Fitting an antibody to an Asgard ferredoxin-type protein

How does an antibody grip a surface that offers backbone in place of large side chains? The target here, a 4Fe-4S ferredoxin-type domain-containing protein from the Asgard group, presents glycine- and cysteine-containing loops beside acidic residues and a hydrophobic helical patch. A binder has to accommodate these different chemistries at once.

The target sequence is: MENQFLQKIIIKAENCTGCRICQMICSLTHTKTVNYSNARIKIEEPYPSIPKITFTSDCVGCGECVSHCLYEALKIEESEE

The starting antibody Fv is: VH: EVQLLESGGDLIQPGGSLRLSCAASGVTLSLYHMSWVRQAPGKGLEWVSIIYIGGNTYYADSVKGRFTISRDNSKNTLYLQMHSLRAEDTAVYYCARALGGNSFDVWGKGTTVTVSS VL: DIVMTQSPSFLSASVGDRVTITCRASQGIFLFLAWYQQKPGKAPKLLIQAADILQSGVPSRFSGSGSGTEFTLTISSLQPEDFATYYCQQSLLKPWTFGQGTKVEIK

Residues are numbered sequentially along each chain, not by an antibody scheme. Every structure and effect on binding here is predicted by computer, not measured. Each mutant is built on the running best, initially the starting Fv.

Heavy-chain Y52F with light-chain S91N is evaluated for binding, and the prediction is strongly unfavorable. Heavy-chain Y52, in CDR-H2, lies against target G63, E64 and S67 and hydrogen-bonds to the latter two, while light-chain S91 only grazes target H68. Losing the tyrosine hydroxyl is a plausible cause, but the mutant has no reliable modelled pose, and neither mutation is tested alone.

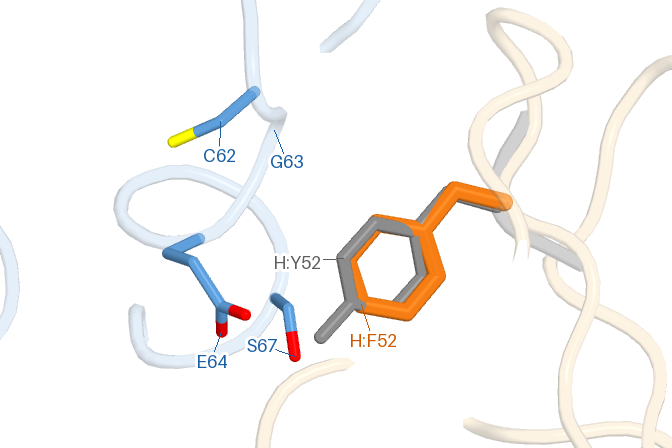
Heavy-chain Y52F is overlaid on the earlier pose, with the old side chain gray, the new one orange and target C62, G63, E64 and S67 blue. In every panel, a dashed line is a polar contact in that particular model; the discussion ignores those that don't recur across predictions.

Swapped into the running best, heavy-chain L31N/G100S boosts predicted binding and is carried forward. In CDR-H1, N31 rests against target E78 as leucine did, and a polar amide may suit that acidic neighbor better. In CDR-H3, S100 brushes target V66, S67 and C69, while heavy-chain N102 loses its hydrogen bond to S67. These contacts do not readily explain the gain.

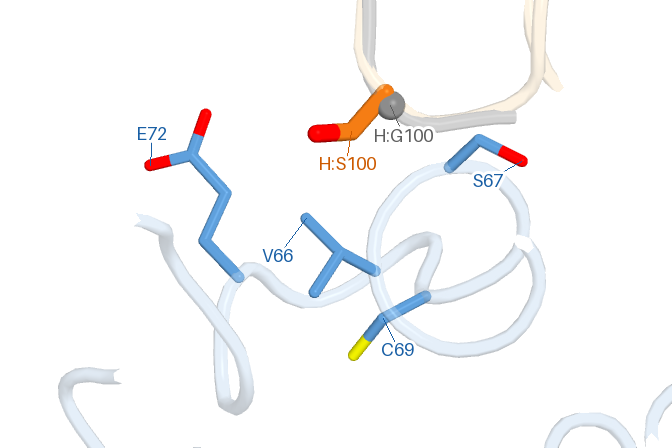
Heavy-chain G100S is shown with target V66, S67, C69 and E72.

Heavy-chain H33Y/G54P is predicted to be affinity-enhancing and joins the running best. Where H33 in CDR-H1 hardly reached the target, Y33 hydrogen-bonds to the backbone of target G63 and leans on S67. P54 lightly touches target F5, I76 and the G61–G63 loop, and may stiffen CDR-H2. The pair comes out ahead even though heavy-chain Y52 lets go of target S67 and heavy-chain N56 loses its bond to target G61.

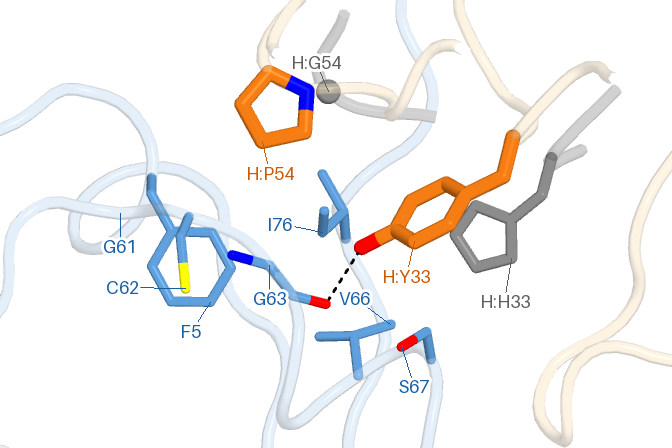
Heavy-chain H33Y/G54P is shown with target F5, G61–G63, V66, S67 and I76.

After heavy-chain P54F with light-chain L93I, the modelled interface is plausibly about as stable as before. The phenylalanine reaches target Q4, F5, K8 and I76, while the isoleucine, like leucine, only skims target I25 and L28. The added contact brings no clear net benefit, so neither mutation is kept.

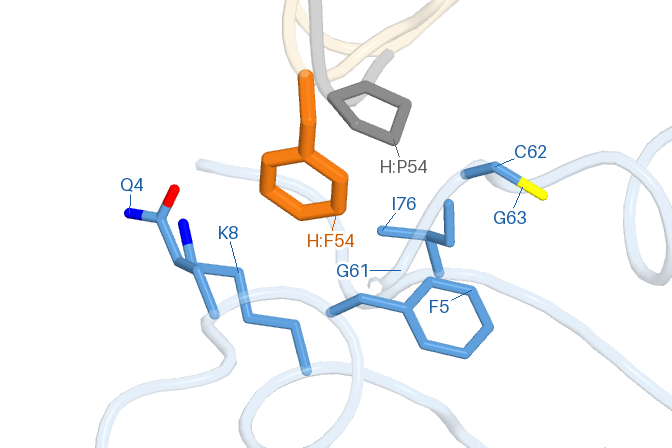
Heavy-chain P54F is shown with target Q4, F5, K8, G61–G63 and I76.

Swapping in heavy-chain G101H and light-chain K94D is expected to leave a much weaker binder. Heavy-chain G101 makes a backbone-to-backbone hydrogen bond with target S67, and light-chain K94 forms a salt bridge with target E64. No dependable pose emerges, but histidine could crowd the close backbone approach, and aspartate would set one negative charge against another.

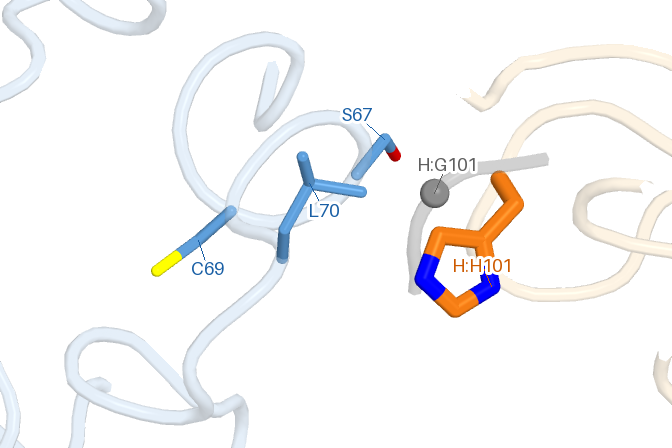
Heavy-chain G101H is shown with target S67, C69 and L70.

For heavy-chain Y52R with light-chain F32I, the computed call on binding is strongly unfavorable. The tyrosine hydrogen-bonds to target E64, and the phenylalanine, in CDR-L1, covers target I21, H68 and L70. Removing both rings may loosen two parts of the interface together, though the mutant cannot be placed with confidence.

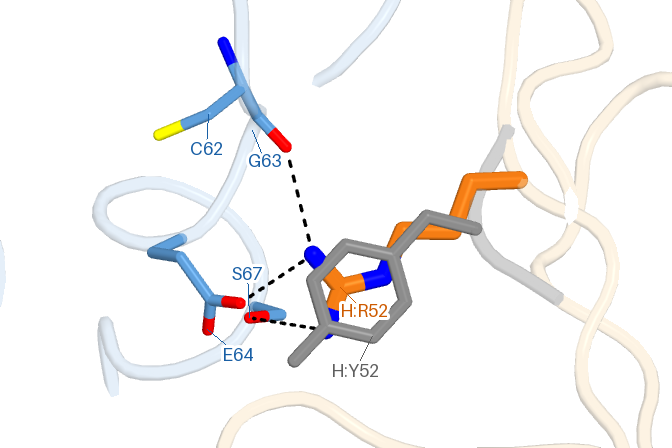
Heavy-chain Y52R is shown with target C62, G63, E64 and S67.

Introduced into the running best, heavy-chain Y33A/S100I impairs predicted binding. Alanine gives up the tyrosine's contacts with target G63 and S67. Heavy-chain S100, which in the running best now hydrogen-bonds to the backbone of target V66 and C69, becomes a nonpolar residue resting on V66 and S67. Nearby contacts shift, including a new bond from heavy-chain Y58 to target E64, but apparently cannot offset the lost backbone bonds.

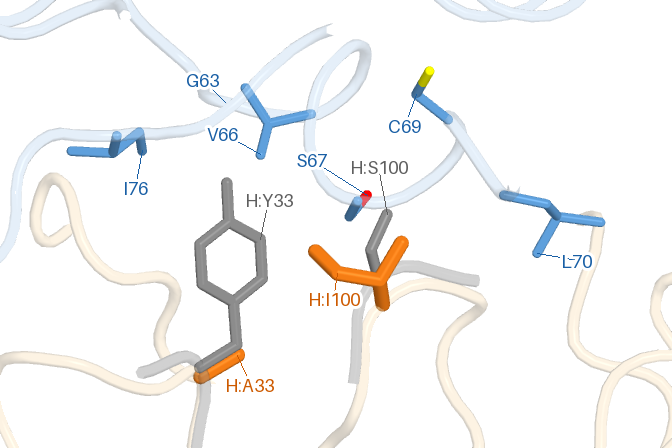
Heavy-chain Y33A/S100I is shown with target G63, V66, S67, C69, L70 and I76.

Heavy-chain Y52R with light-chain F30A is predicted to be sharply affinity-reducing. The arginine looks well matched, forming a salt bridge with target E64 and a hydrogen bond to the C62 backbone, and its CDR-H2 neighbors gain contact with target Q4, F5 and K8. However, the alanine abandons target I21 and M24, and heavy-chain S100 loses its bond to target V66. The new contacts seem a poor trade for the two aromatic rings.

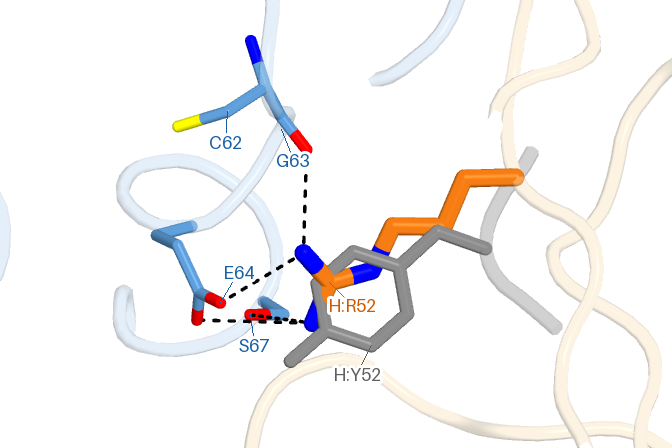
Heavy-chain Y52R appears beside target C62, G63, E64 and S67.

After heavy-chain S30T with light-chain L92P, the modelled interface is plausibly far less stable. Heavy-chain S30 only grazes target S79, whereas light-chain L92, in CDR-L3, uses its backbone to hydrogen-bond to target H68. Proline restricts backbone shape and lacks an amide hydrogen, making it the likelier cause, although there is no trustworthy pose to check.

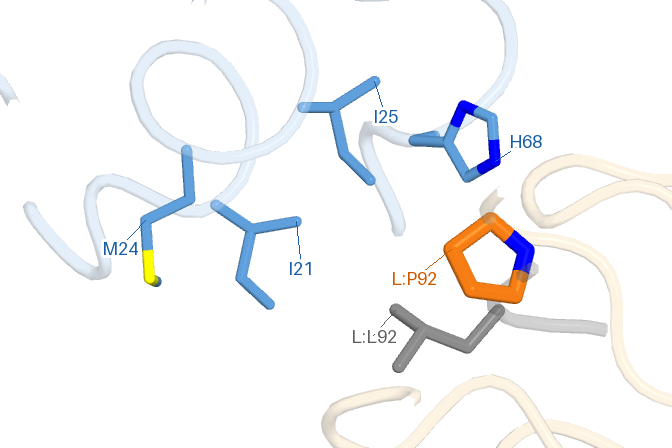
Light-chain L92P is shown with target I21, M24, I25 and H68.

Swapping in heavy-chain Y33I/N56L is expected to make the antibody a much weaker binder. Isoleucine barely reaches target G63 and S67, and leucine stays against target C62 without the asparagine's hydrogen bond. Neither new side chain can bond to the target backbone, which probably matters on this loop. Heavy-chain S100 also loses its bond to target V66.

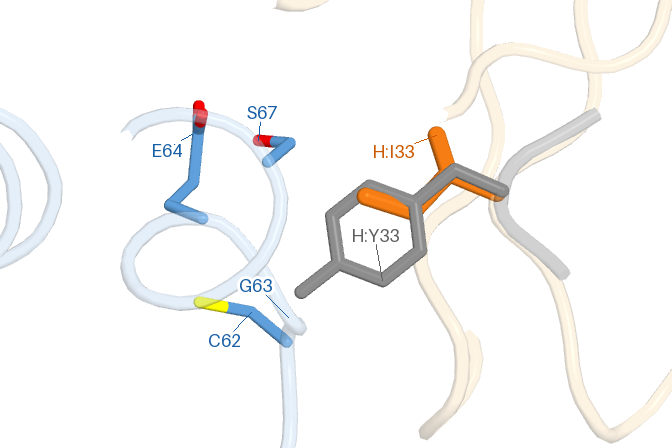
Heavy-chain Y33I is shown with target C62, G63, E64 and S67, the old binder overlaid on the new pose.

Heavy-chain Y52I with light-chain F30L receives a strongly unfavorable binding prediction. Isoleucine loses the hydrogen bond to target E64, and leucine only brushes target I21 and M24. Bonds from heavy-chain N31 and S100 to the backbone of target S79 and V66, respectively, also disappear. Hydrophobic character alone does not seem to replace the reach and shape of this pair of rings.

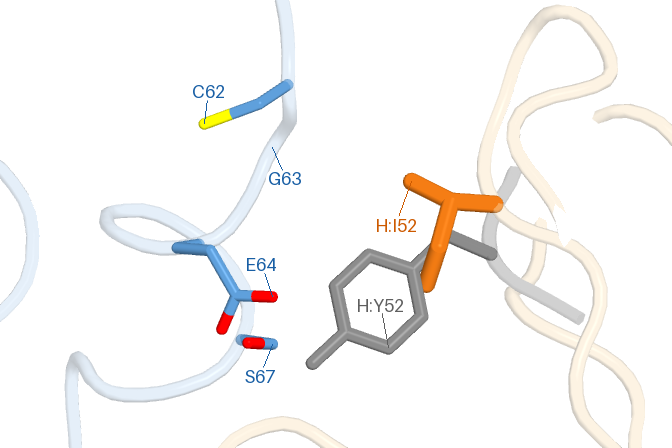
Heavy-chain Y52I is shown with target C62, G63, E64 and S67.

Placed in the running best, heavy-chain N31L/S100G severely impairs predicted binding. Restoring these starting residues removes the side chains that bond to the backbone of target S79, V66 and C69, and no convincing pose remains. This supports the value of the polar pair without separating their contributions.

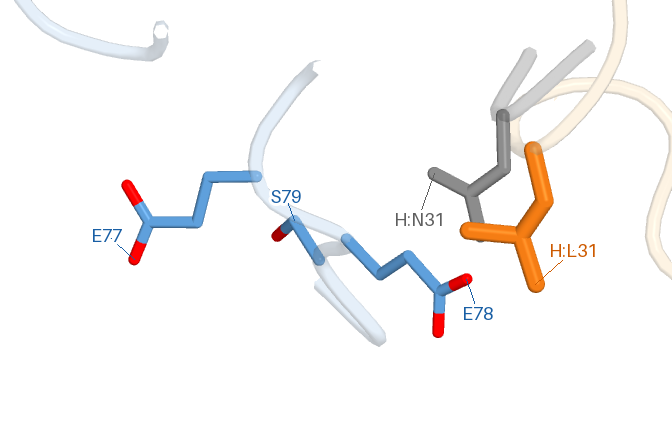
Heavy-chain N31L is shown with target E77, E78 and S79.

Heavy-chain Y52G/S100G is computed to be strongly affinity-reducing. It strips away the ring that meets target G63 and E64 and the hydroxyl that bonds to target V66 and C69. The glycines may also make both binder loops floppier, but the pose is too uncertain to interpret.

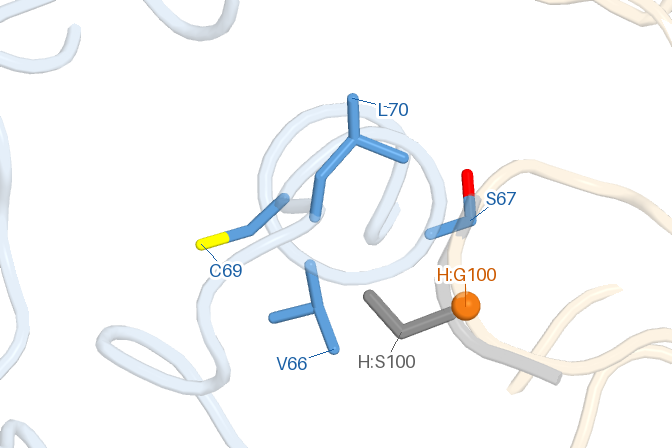
Heavy-chain S100G is shown with target V66, S67, C69 and L70.

After light-chain D52S/Q55R, the modelled interface is plausibly more stable, and this mutant becomes the running best. Neither CDR-L2 position makes steady contact with the target before or after, although heavy-chain T28 now meets target E81. A more positive binder might suit the acidic residues at this site, but direct contacts do not explain the gain.

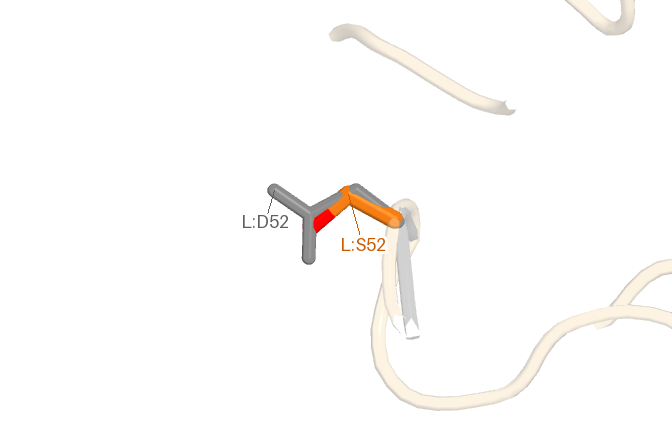
Light-chain D52S is shown with no target residue close enough to draw.

Swapping in heavy-chain P54A/Y58F is expected to leave a weaker binder. In the running best the proline sits against target I76, whereas alanine only skims target G61. Heavy-chain position 58 barely meets target E64 with either ring. Losing the proline's contact or rigidity is a reasonable explanation, though the missing hydroxyl may contribute.

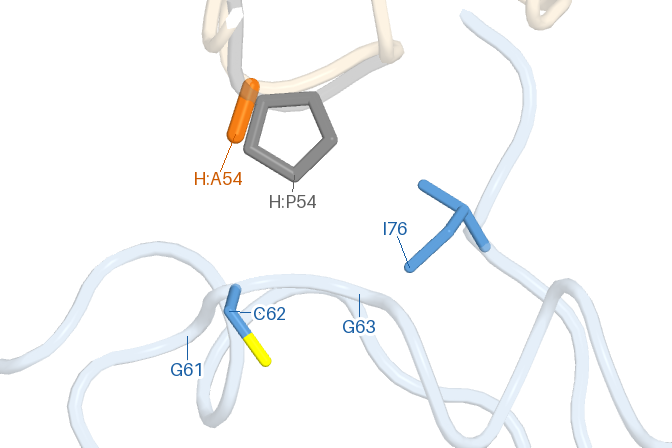
Heavy-chain P54A is shown with target G61, C62, G63 and I76.

For heavy-chain S100D with light-chain L93S, the predicted effect on binding is strongly unfavorable. Heavy-chain S100 bonds to the backbone of target C69, and light-chain L93 lightly touches target I25 and L28. Aspartate cannot donate a hydrogen bond as serine does and brings negative charge to an acidic site, but without a reliable pose that explanation is tentative.

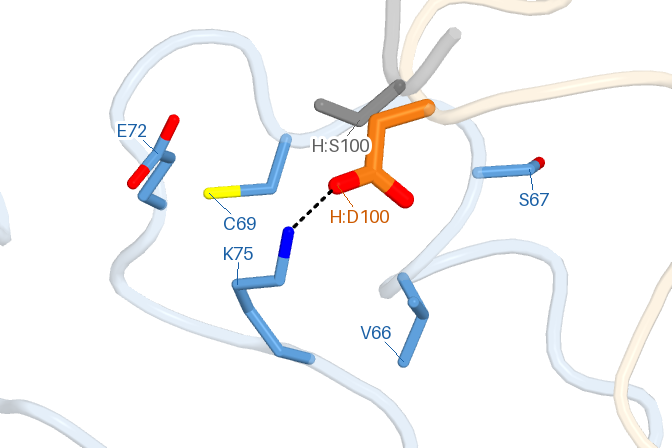
Heavy-chain S100D is shown with target V66, S67, C69, E72 and K75.

The overall best design carries heavy-chain L31N/H33Y/G54P/G100S and light-chain D52S/Q55R. It is predicted to bind far better than the start, with moderate confidence in the modelled interface.

Its sequence is: VH: EVQLLESGGDLIQPGGSLRLSCAASGVTLSNYYMSWVRQAPGKGLEWVSIIYIPGNTYYADSVKGRFTISRDNSKNTLYLQMHSLRAEDTAVYYCARALSGNSFDVWGKGTTVTVSS VL: DIVMTQSPSFLSASVGDRVTITCRASQGIFLFLAWYQQKPGKAPKLLIQAASILRSGVPSRFSGSGSGTEFTLTISSLQPEDFATYYCQQSLLKPWTFGQGTKVEIK

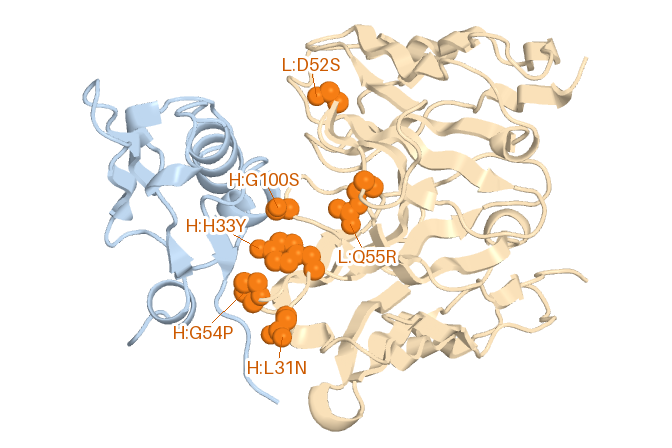
The final complex shows the target in pale blue and the binder in pale orange, with side chains that differ from the start as orange spheres.

The predictions favor a binder that hydrogen-bonds to this target's loop backbone. On the heavy chain, that means hydroxyls and amides: Y33 for target G63, N56 for C62, S100 for C69 and N31 for S79. Target E64 is met by heavy-chain Y52 and the positive charge of light-chain K94. Nonpolar contact comes from the rings of light-chain F30 and F32 around target I21, and from heavy-chain I53 and P54 on target I76. A more positive CDR-L2 may also help.

Because the mutations come in pairs, the needs of single positions remain inferences. Within that limit, the predictions favor preserving the backbone bonds from heavy-chain G101 to target S67 and from light-chain L92 to target H68, avoiding bulk at the first and proline at the second. They also argue against adding acidic residues at the interface, shrinking the aromatic anchors, or trading hydrogen-bonding side chains for purely hydrophobic ones.